Client: My target is a carboxymuconolactone decarboxylase from Actinomycetes. Its sequence is: MATGTTPVLDAAAEINAVSLSRTDLDPRTLMIARISALVAVDAPVGSYLMHIGPAAEVGLTVDDVEDVLVAVAPIVGTPRLLASARKIAEAFDLAIQIGAEDDIQ

The starting design is a 78-residue minibinder: SKKMSLLQKIIIALIKIAKIIYKIVKAGGSSKQEPLEEAIKKLEKAKKEAEKGGDPEEIKKKAREIFQELMDILDKLQ

Predicted starting complex, target first:
């Protein structure tokens, strides 16, 4: 339901909407760019989890994720690359757990 | 059923990611390749059980347990 005035959440939603409206990147390319950024900033597992559905909707595959990891490896280095791969795997593990419980929804 | 199909898709994705992790470790020259290969094989077995229509809760528990084993192996490589 409506939550009233929440300045931080409202600002985040506005930033996301502006970002979407001002890019000519196709949806697949946009997703690749966002995943690359998640790796670079050492994003938490939850960020990867939230991207699984949207990534699937634009046709992104795990093979594509491997290509992203290869592409950013010289930039982020092997330790962060492994940490990111681990977090992506943890996101899928959480998806397994949520998927079983979501059958109730 | 649809529960089995979704679980199977997620397990397949997890297997593929585990293989990516294996490739990263291998490229880094680690000698800990065999335990990773064994964990991946266990996940493949869980996928096959899901395809046969086994008990979804048992398959889920096995997959998550094997996934934790994989994470423990990676922690020791640090």
């Amino acid at each position: 339901m409506a939550t009233g005035t929440t300045p931080v959440l409202d600002a985040a939603a506005e930033i996301n909407a502006v970002s979407l409206s001002r890019t000519d990147l196709d949806p697949r390319t946009l997703m690749i760019a966002r995943i690359s950024a998640l790796v670079a900033v050492d994003a938490p597992v939850g960020s990867y989890l939230m991207h699984i559905g949207p990534a699937a909707e634009v046709g992104l595959t795990v093979d594509d994720v491997e290509d992203v990891l290869v592409a950013v490896a010289p930039i982020v280095g092997t330790p962060r690359l492994l940490a990111s791969a681990r977090k992506i795997a943890e996101a899928f593990d959480l998806a397994i757990q949520i998927g079983a419980e979501d059958d109730i929804q | 059923s649809k529960k089995m199909s979704l679980l199977q898709k997620i397990i397949i994705a997890l297997i593929k990611i585990a293989k990516i992790i294996y490739k990263i470790v291998k490229a880094g020259g680690s000698s800990k390749q065999e335990p990773l290969e064994e964990a991946i094989k266990k996940l493949e077995k869980a996928k096959k059980e899901a395809e046969k229509g086994g008990d979804p809760e048992e398959i889920k528990k096995k997959a998550r347990e094997i996934f934790q084993e994989l994470m423990d192996i990676l922690d020791k490589l640090q």

What is the site like?

Consultant: It is mostly helical, with a hydrophobic patch that includes target Leu82, Ala85, Ala89, Phe92 and Ile96, bordered by the charged Glu66, Arg86, Glu90 and Asp93. The binder meets it with helices 1 and 3. All structures and outcomes here come from a model's predictions of the interface, with nothing measured in a lab. Each variant is compared with the parent sequence, meaning the best design so far.

Client: What happens with I20L, K60I and F67Y together?

Consultant: In helix 1, binder Ile20 lies against target Glu66. In helix 3, Lys60 touches target Ile96 and Ala100, and Phe67 covers target Ala89, Glu90 and Asp93. The variant comes out behind in the prediction. The model cannot place it reliably, so there are no new contacts to interpret, and no single mutation can be blamed.

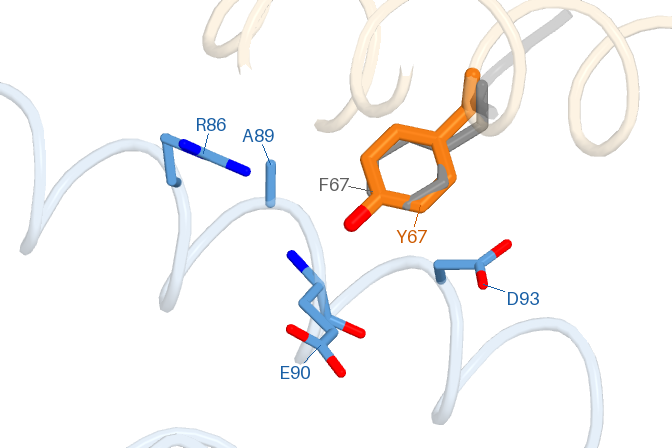
Binder mutation F67Y, with the old side chain gray, the new one orange, and target Arg86, Ala89, Glu90 and Asp93 blue. Each close-up shows one of several predicted models, with close polar atoms joined by dashes; some don't hold up in repeat predictions, and the text doesn't count them.

Client: And F67Y combined with L14D and R64K?

Consultant: Besides the same phenylalanine, this changes binder Leu14, which rests on target Ala89, and binder Arg64, which forms a salt bridge with target Asp93 and touches Ile96 and Gln97. The combination is predicted to be strongly deleterious, with no dependable placement. Burying an aspartate against a hydrophobic patch is a plausible cost, though its effect is not isolated.

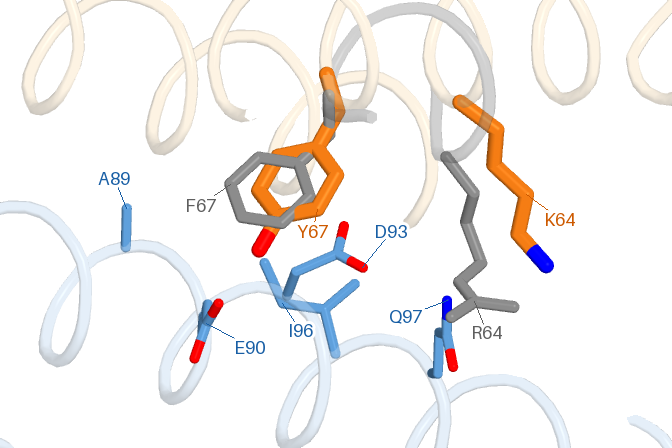
F67Y and R64K beside target Ala89, Glu90, Asp93, Ile96 and Gln97.

Client: What about K60L alone?

Consultant: Binder Lys60 lies along target Ile96 and Ala100. With leucine, the design is less likely to bind, by the model, and its position is uncertain. Lysine's reach or charge may suit this spot near the target's acidic tail better than a purely hydrophobic side chain.

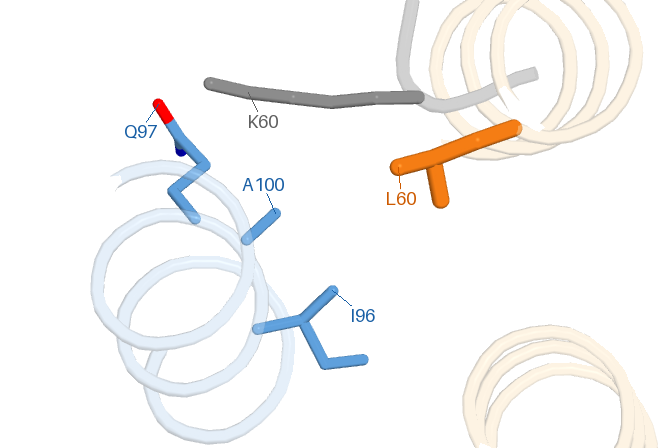
K60L with target Ile96, Gln97 and Ala100.

Client: How do I10A, F67V and L74I fare?

Consultant: Binder Ile10 touches target Phe92 and Ile96, binder Phe67 spans target Ala89, Glu90 and Asp93, and binder Leu74 has no consistent partner. This variant comes out far ahead in the prediction and becomes the parent sequence, carrying all three mutations forward.

Binder Ala10 now meets target Ile96 and Ile104, Val67 sits on target Asp93, and Ile74 reaches target Leu82 and Arg86. Binder Gln78 also gains a hydrogen bond to the backbone of target Pro79. Smaller side chains at 10 and 67 may let the helices settle so that the end of helix 3 engages, but the credit belongs to the set.

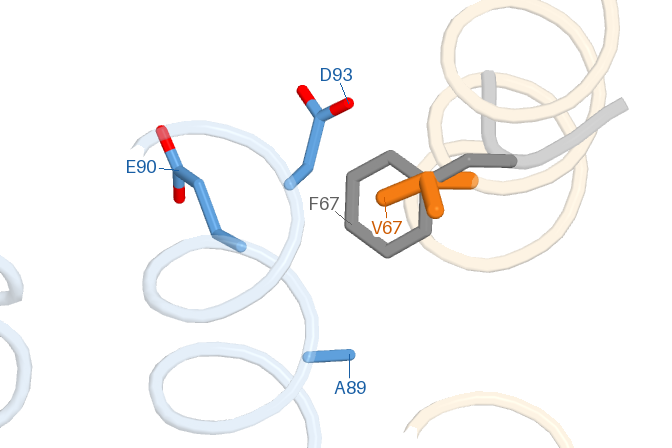
F67V against target Ala89, Glu90 and Asp93.

Client: On that parent sequence, what does M71Y do?

Consultant: Binder Met71, in helix 3, lies against target Arg86 and Glu90. Tyrosine is predicted to be highly deleterious. It keeps both partners and adds a hydrogen bond to the Glu90 backbone, but binder Lys16 loses a salt bridge with target Asp63. The bulky ring may shift the binder at the expense of helix 1.

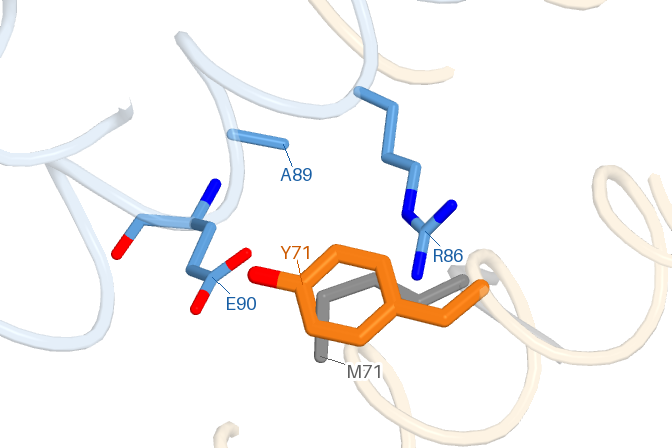
M71Y near target Arg86, Ala89 and Glu90.

Client: Suppose the mutations are I21V, V67Y and M71I.

Consultant: Binder Ile21 sits on target Ala85, Val67 on target Asp93, and Met71 on target Arg86 and Glu90. By the model, this variant is much less likely to bind, and no trustworthy arrangement emerges. Returning an aromatic ring to 67 could crowd the interface, although either of the other changes may contribute.

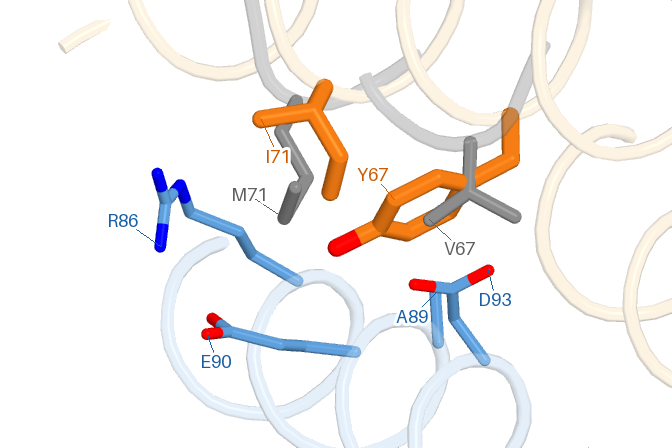
V67Y and M71I with target Arg86, Ala89, Glu90 and Asp93.

Client: What is the prediction for V25A?

Consultant: Binder Val25, in helix 1, only grazes target Leu82. Alanine comes out far behind in the prediction. It has no lasting target contact, and the helix repacks: binder Ile17 trades target Ala89 and Phe92 for Ala85, while binder Ala10 picks up target Phe92 and Ala13 picks up target Val62. Despite its light contact, valine may help position the whole helix.

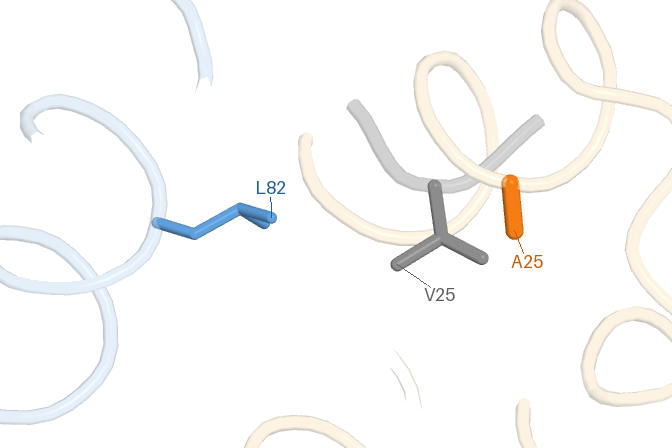
V25A next to target Leu82.

Client: And if K9T and K32L accompany V25A?

Consultant: Binder Lys9 brushes target Ile104 and Gln105, Val25 brushes target Leu82, and Lys32, in a loop, has no regular partner. The set is predicted to be deleterious. Binder Thr9 lightly meets target Val62 and Phe92, while Ala25 and Leu32 stay unengaged. Binder Ala10 gains target Phe92, and Ile12 and Ala13 gain target Val62. However, binder Leu14 and Ile17 lose Phe92, and Lys23 loses its salt bridge to target Glu66, again suggesting a displaced helix 1.

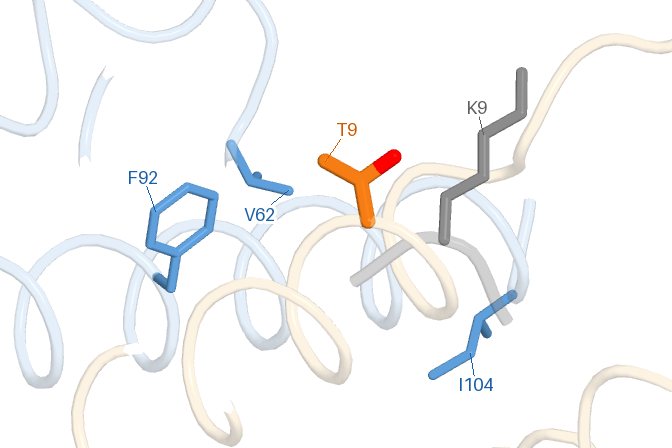
K9T with target Val62, Phe92 and Ile104.

Client: How about I21Y?

Consultant: Binder Ile21 rests on target Ala85. Tyrosine makes the design far less likely to bind, by the model. The complex is too uncertain to read, but a close fit against a small alanine probably leaves little room for a ring.

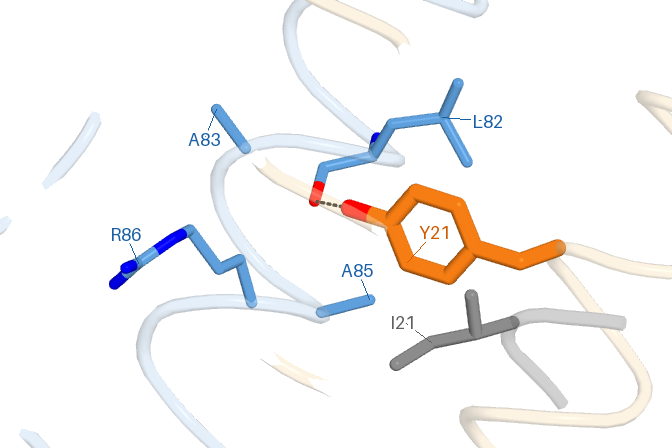
I21Y among target Leu82, Ala83, Ala85 and Arg86.

Client: What comes of K9T, L14F and V67Q?

Consultant: Binder Lys9 skims the target's tail, Leu14 contacts target Ala89 and Phe92, and Val67 contacts target Asp93. The variant falls well behind in the prediction. Binder Thr9 grazes target Val62 and Phe92, Phe14 adds target Asp93, and Gln67 retains Asp93. Binder Leu6 gains target Ile96 and Ala13 gains target Val62, but Ile17 exchanges target Phe92 for Ala85. The larger residue at 14 may disturb this packing, though the variant does not separate the causes.

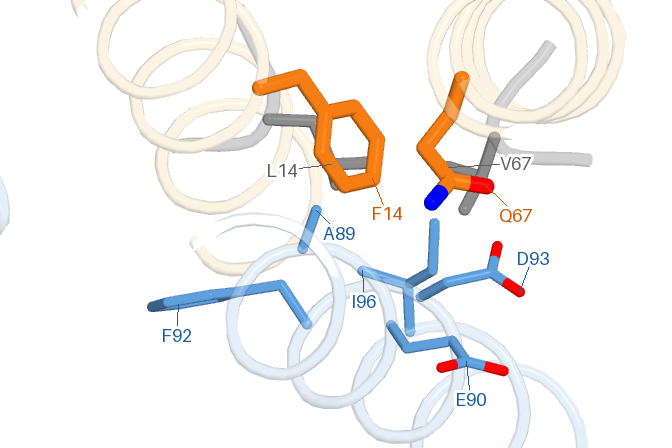
L14F and V67Q facing target Ala89, Glu90, Phe92, Asp93 and Ile96.

Client: And R64K by itself?

Consultant: Binder Arg64 lies against target Asp93 and Gln97, forming a salt bridge with the aspartate. The mutation is predicted to be neutral, and the parent sequence keeps arginine. Lysine touches both residues without the salt bridge, which suggests that this charge pair is dispensable.

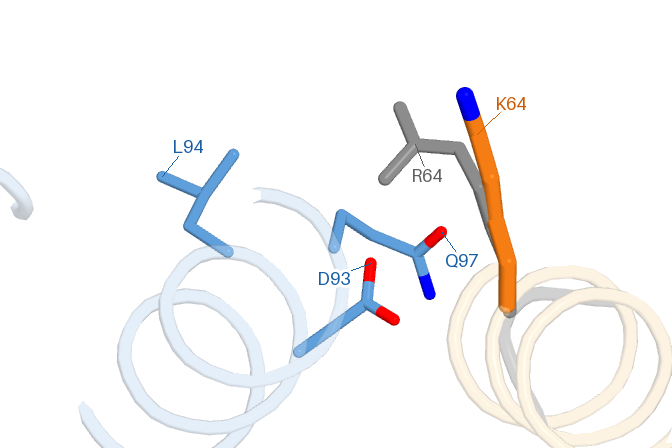
R64K alongside target Asp93, Leu94 and Gln97.

Client: Where do L7A, I24V and V25T land?

Consultant: Binder Ile24 nestles against target Leu81 and Leu82, while Leu7 just reaches target Ile96 and Val25 just reaches Leu82. Together the mutations are predicted to be strongly deleterious. Binder Ala7 still grazes Ile96, Val24 moves to target Thr78, and Thr25 disengages. New contacts form early in helix 1, but binder Leu14 and Ile17 lose target Phe92, and Gln78 loses its hydrogen bond to target Pro79. Less hydrophobic bulk near the target's leucines may let the binder slip.

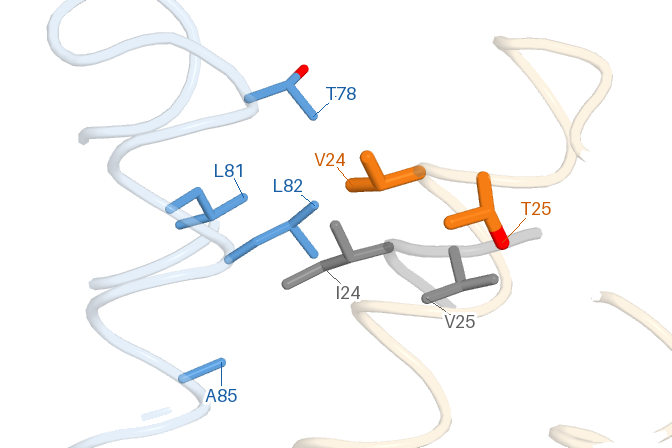
I24V and V25T near target Thr78, Leu81, Leu82 and Ala85.

Client: What does K23R do?

Consultant: Binder Lys23, in helix 1, forms a salt bridge with target Glu66. Arginine comes out far behind in the prediction. It makes the same salt bridge, so the contacts do not explain the result.

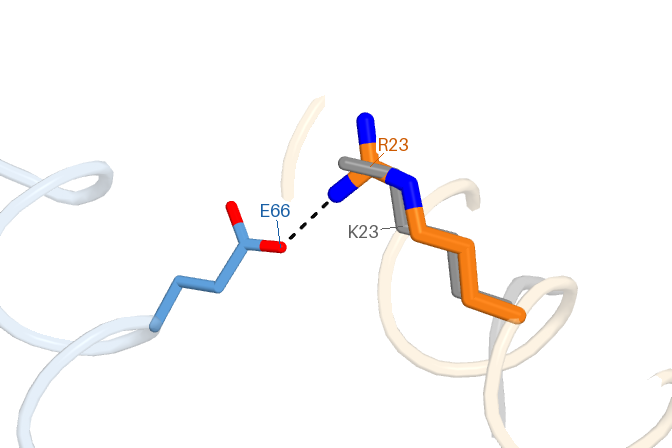
K23R opposite target Glu66.

Client: How does the model treat L7F, I20N and D75T?

Consultant: Binder Leu7 is in light contact with target Ile96, Ile20 leans on target Glu66, and Asp75 makes a salt bridge with target Arg86. By the model, the variant is much less likely to bind, and it lacks a reliable placement. Threonine removes the charge that pairs with Arg86, and asparagine makes a packing position polar. Either could matter, as could the added ring.

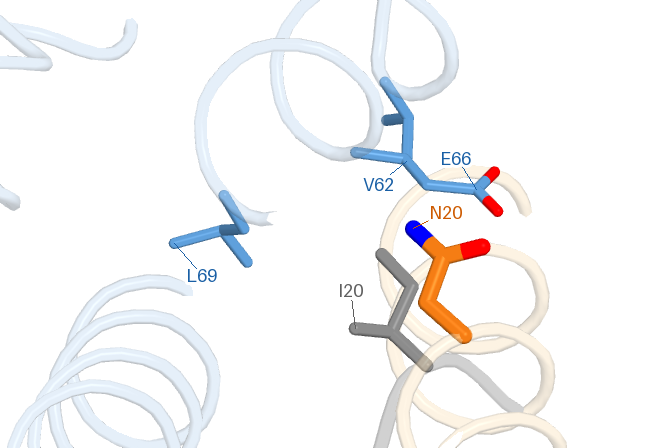
I20N with target Val62, Glu66 and Leu69.

Client: What about A13G, K60R and Q78T?

Consultant: Binder Ala13 touches target Phe92, Lys60 touches target Ile96, and Gln78 hydrogen-bonds to the backbone of target Pro79. This set is predicted to be highly deleterious. Binder Arg60 adds target Ala100 and Ile17 adds target Val62, but Gly13 only skims Val62 and Phe92, and binder Thr78 loses contact. Glycine may loosen the helix, and threonine may be too short for the hydrogen bond.

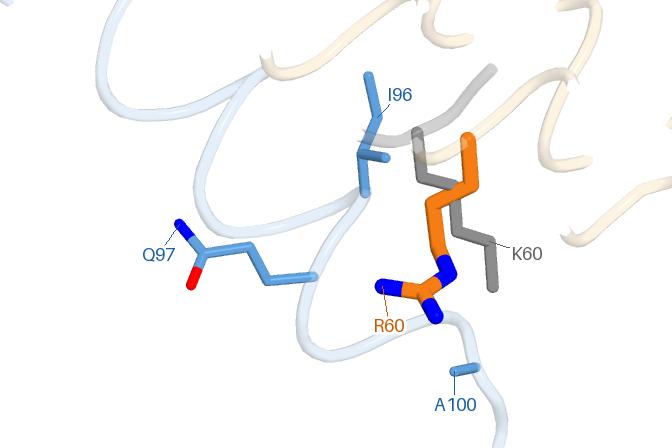
K60R beside target Ile96, Gln97 and Ala100.

Client: And M71V?

Consultant: Binder Met71 rests against target Arg86 and Glu90. Valine is predicted to be beneficial, so it joins the parent sequence. It keeps both contacts, while binder Val67 gains target Glu90 and Lys60 gains a backbone hydrogen bond with target Gln97. Given tyrosine's result here, a compact side chain probably lets helix 3 sit closer. Isoleucine appears only with other mutations, so it does not test that idea.

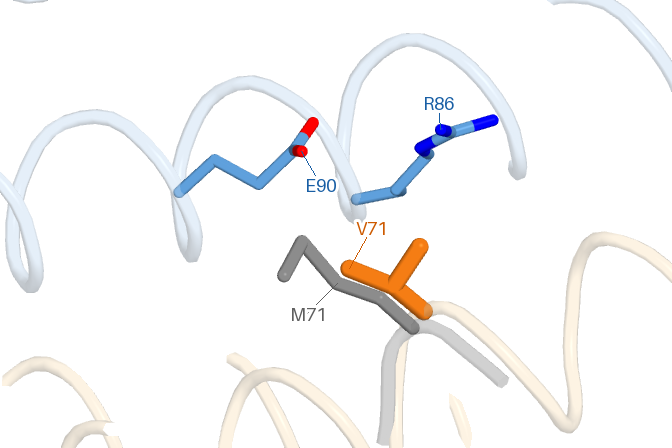
M71V against target Arg86 and Glu90.

Client: From there, what happens with A13L?

Consultant: Binder Ala13 lies against the ring of target Phe92. Leucine leaves the design far behind in the prediction, without a dependable bound structure. The space probably suits a methyl group, with leucine too large and glycine, in the earlier combination, perhaps too small.

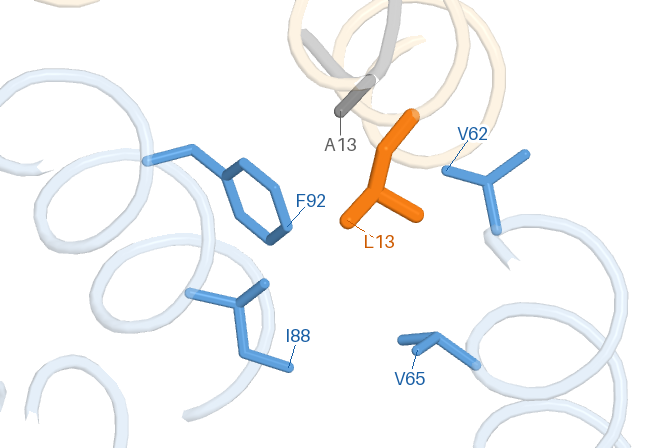
A13L among target Val62, Val65, Ile88 and Phe92.

Client: What about L14F on its own?

Consultant: Binder Leu14 sits on target Ala89 and Phe92. With phenylalanine, the design is far less likely to bind, by the model. Its contacts cannot be assigned with confidence, but a rigid ring may not fit where leucine does. Hydrophobicity alone seems insufficient here.

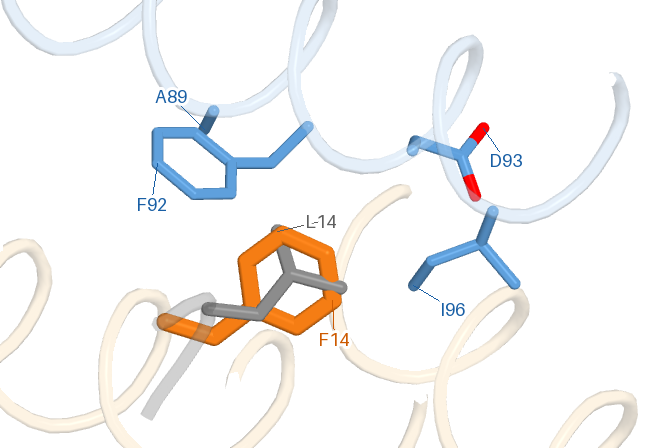
L14F with target Ala89, Phe92, Asp93 and Ile96.

Client: And L14F together with I21V and V67T?

Consultant: Binder Leu14 meets target Ala89 and Phe92, Ile21 meets target Ala85, and Val67 meets target Glu90 and Asp93. The combination is predicted to be severely deleterious, and the model finds no convincing placement. L14F could account for that alone, so the effects of the other two remain unclear.

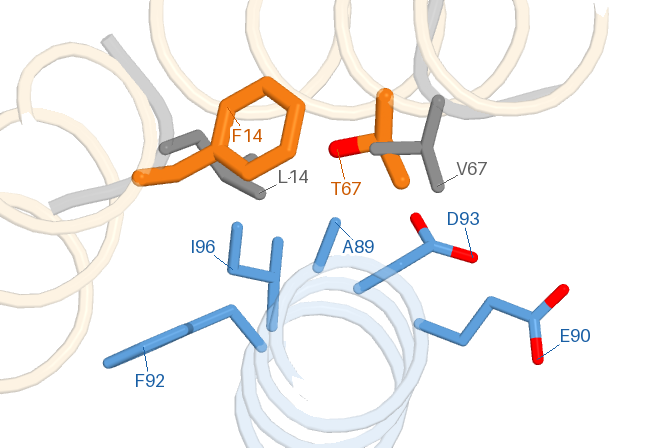
L14F and V67T near target Ala89, Glu90, Phe92, Asp93 and Ile96.

Client: Which design is best overall?

Consultant: The one carrying I10A, F67V, M71V and L74I. It comes out far ahead of the starting design in the prediction, with a confidently modelled interface. Its sequence is: SKKMSLLQKAIIALIKIAKIIYKIVKAGGSSKQEPLEEAIKKLEKAKKEAEKGGDPEEIKKKAREIVQELVDIIDKLQ

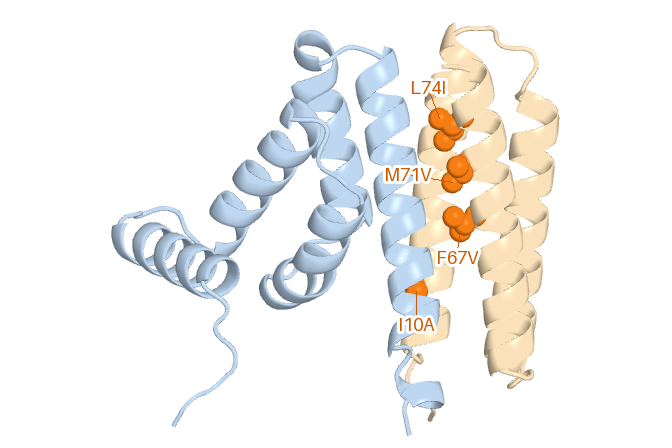
The whole final complex, with the target pale blue, the binder pale orange, and side chains that differ from the start as orange spheres.

Client: So what does this target want from a binder?

Consultant: The predictions favor two helices with closely fitted aliphatic side chains. On binder helix 1, that means small Ala10 and Ala13 against target Ile96 and Phe92, and Leu14 and Ile17 over target Ala89 and Phe92. Further along, binder Ile21 covers target Ala85 and Ile24 covers target Leu82, with Val25 retained beside it. On helix 3, they favor compact, branched Val67, Val71 and Ile74 along the target's surface from Asp93 to Leu82, although the changes at 10, 67 and 74 are supported only as a group.

Polar residues line the edges of the modelled interface. Binder Lys23 pairs with target Glu66, Lys60 with target Asp103, and Asp75 with target Arg86, while Gln78 reaches the backbone of target Pro79. Binder position 64 accepts either arginine or lysine.

Single mutations argue against leucine at binder positions 13 and 60, phenylalanine at 14, tyrosine at 21 and 71, arginine at 23, and alanine at 25. Combinations also cast doubt on a ring at 67. Above all, the predictions favor a snug fit over added bulk.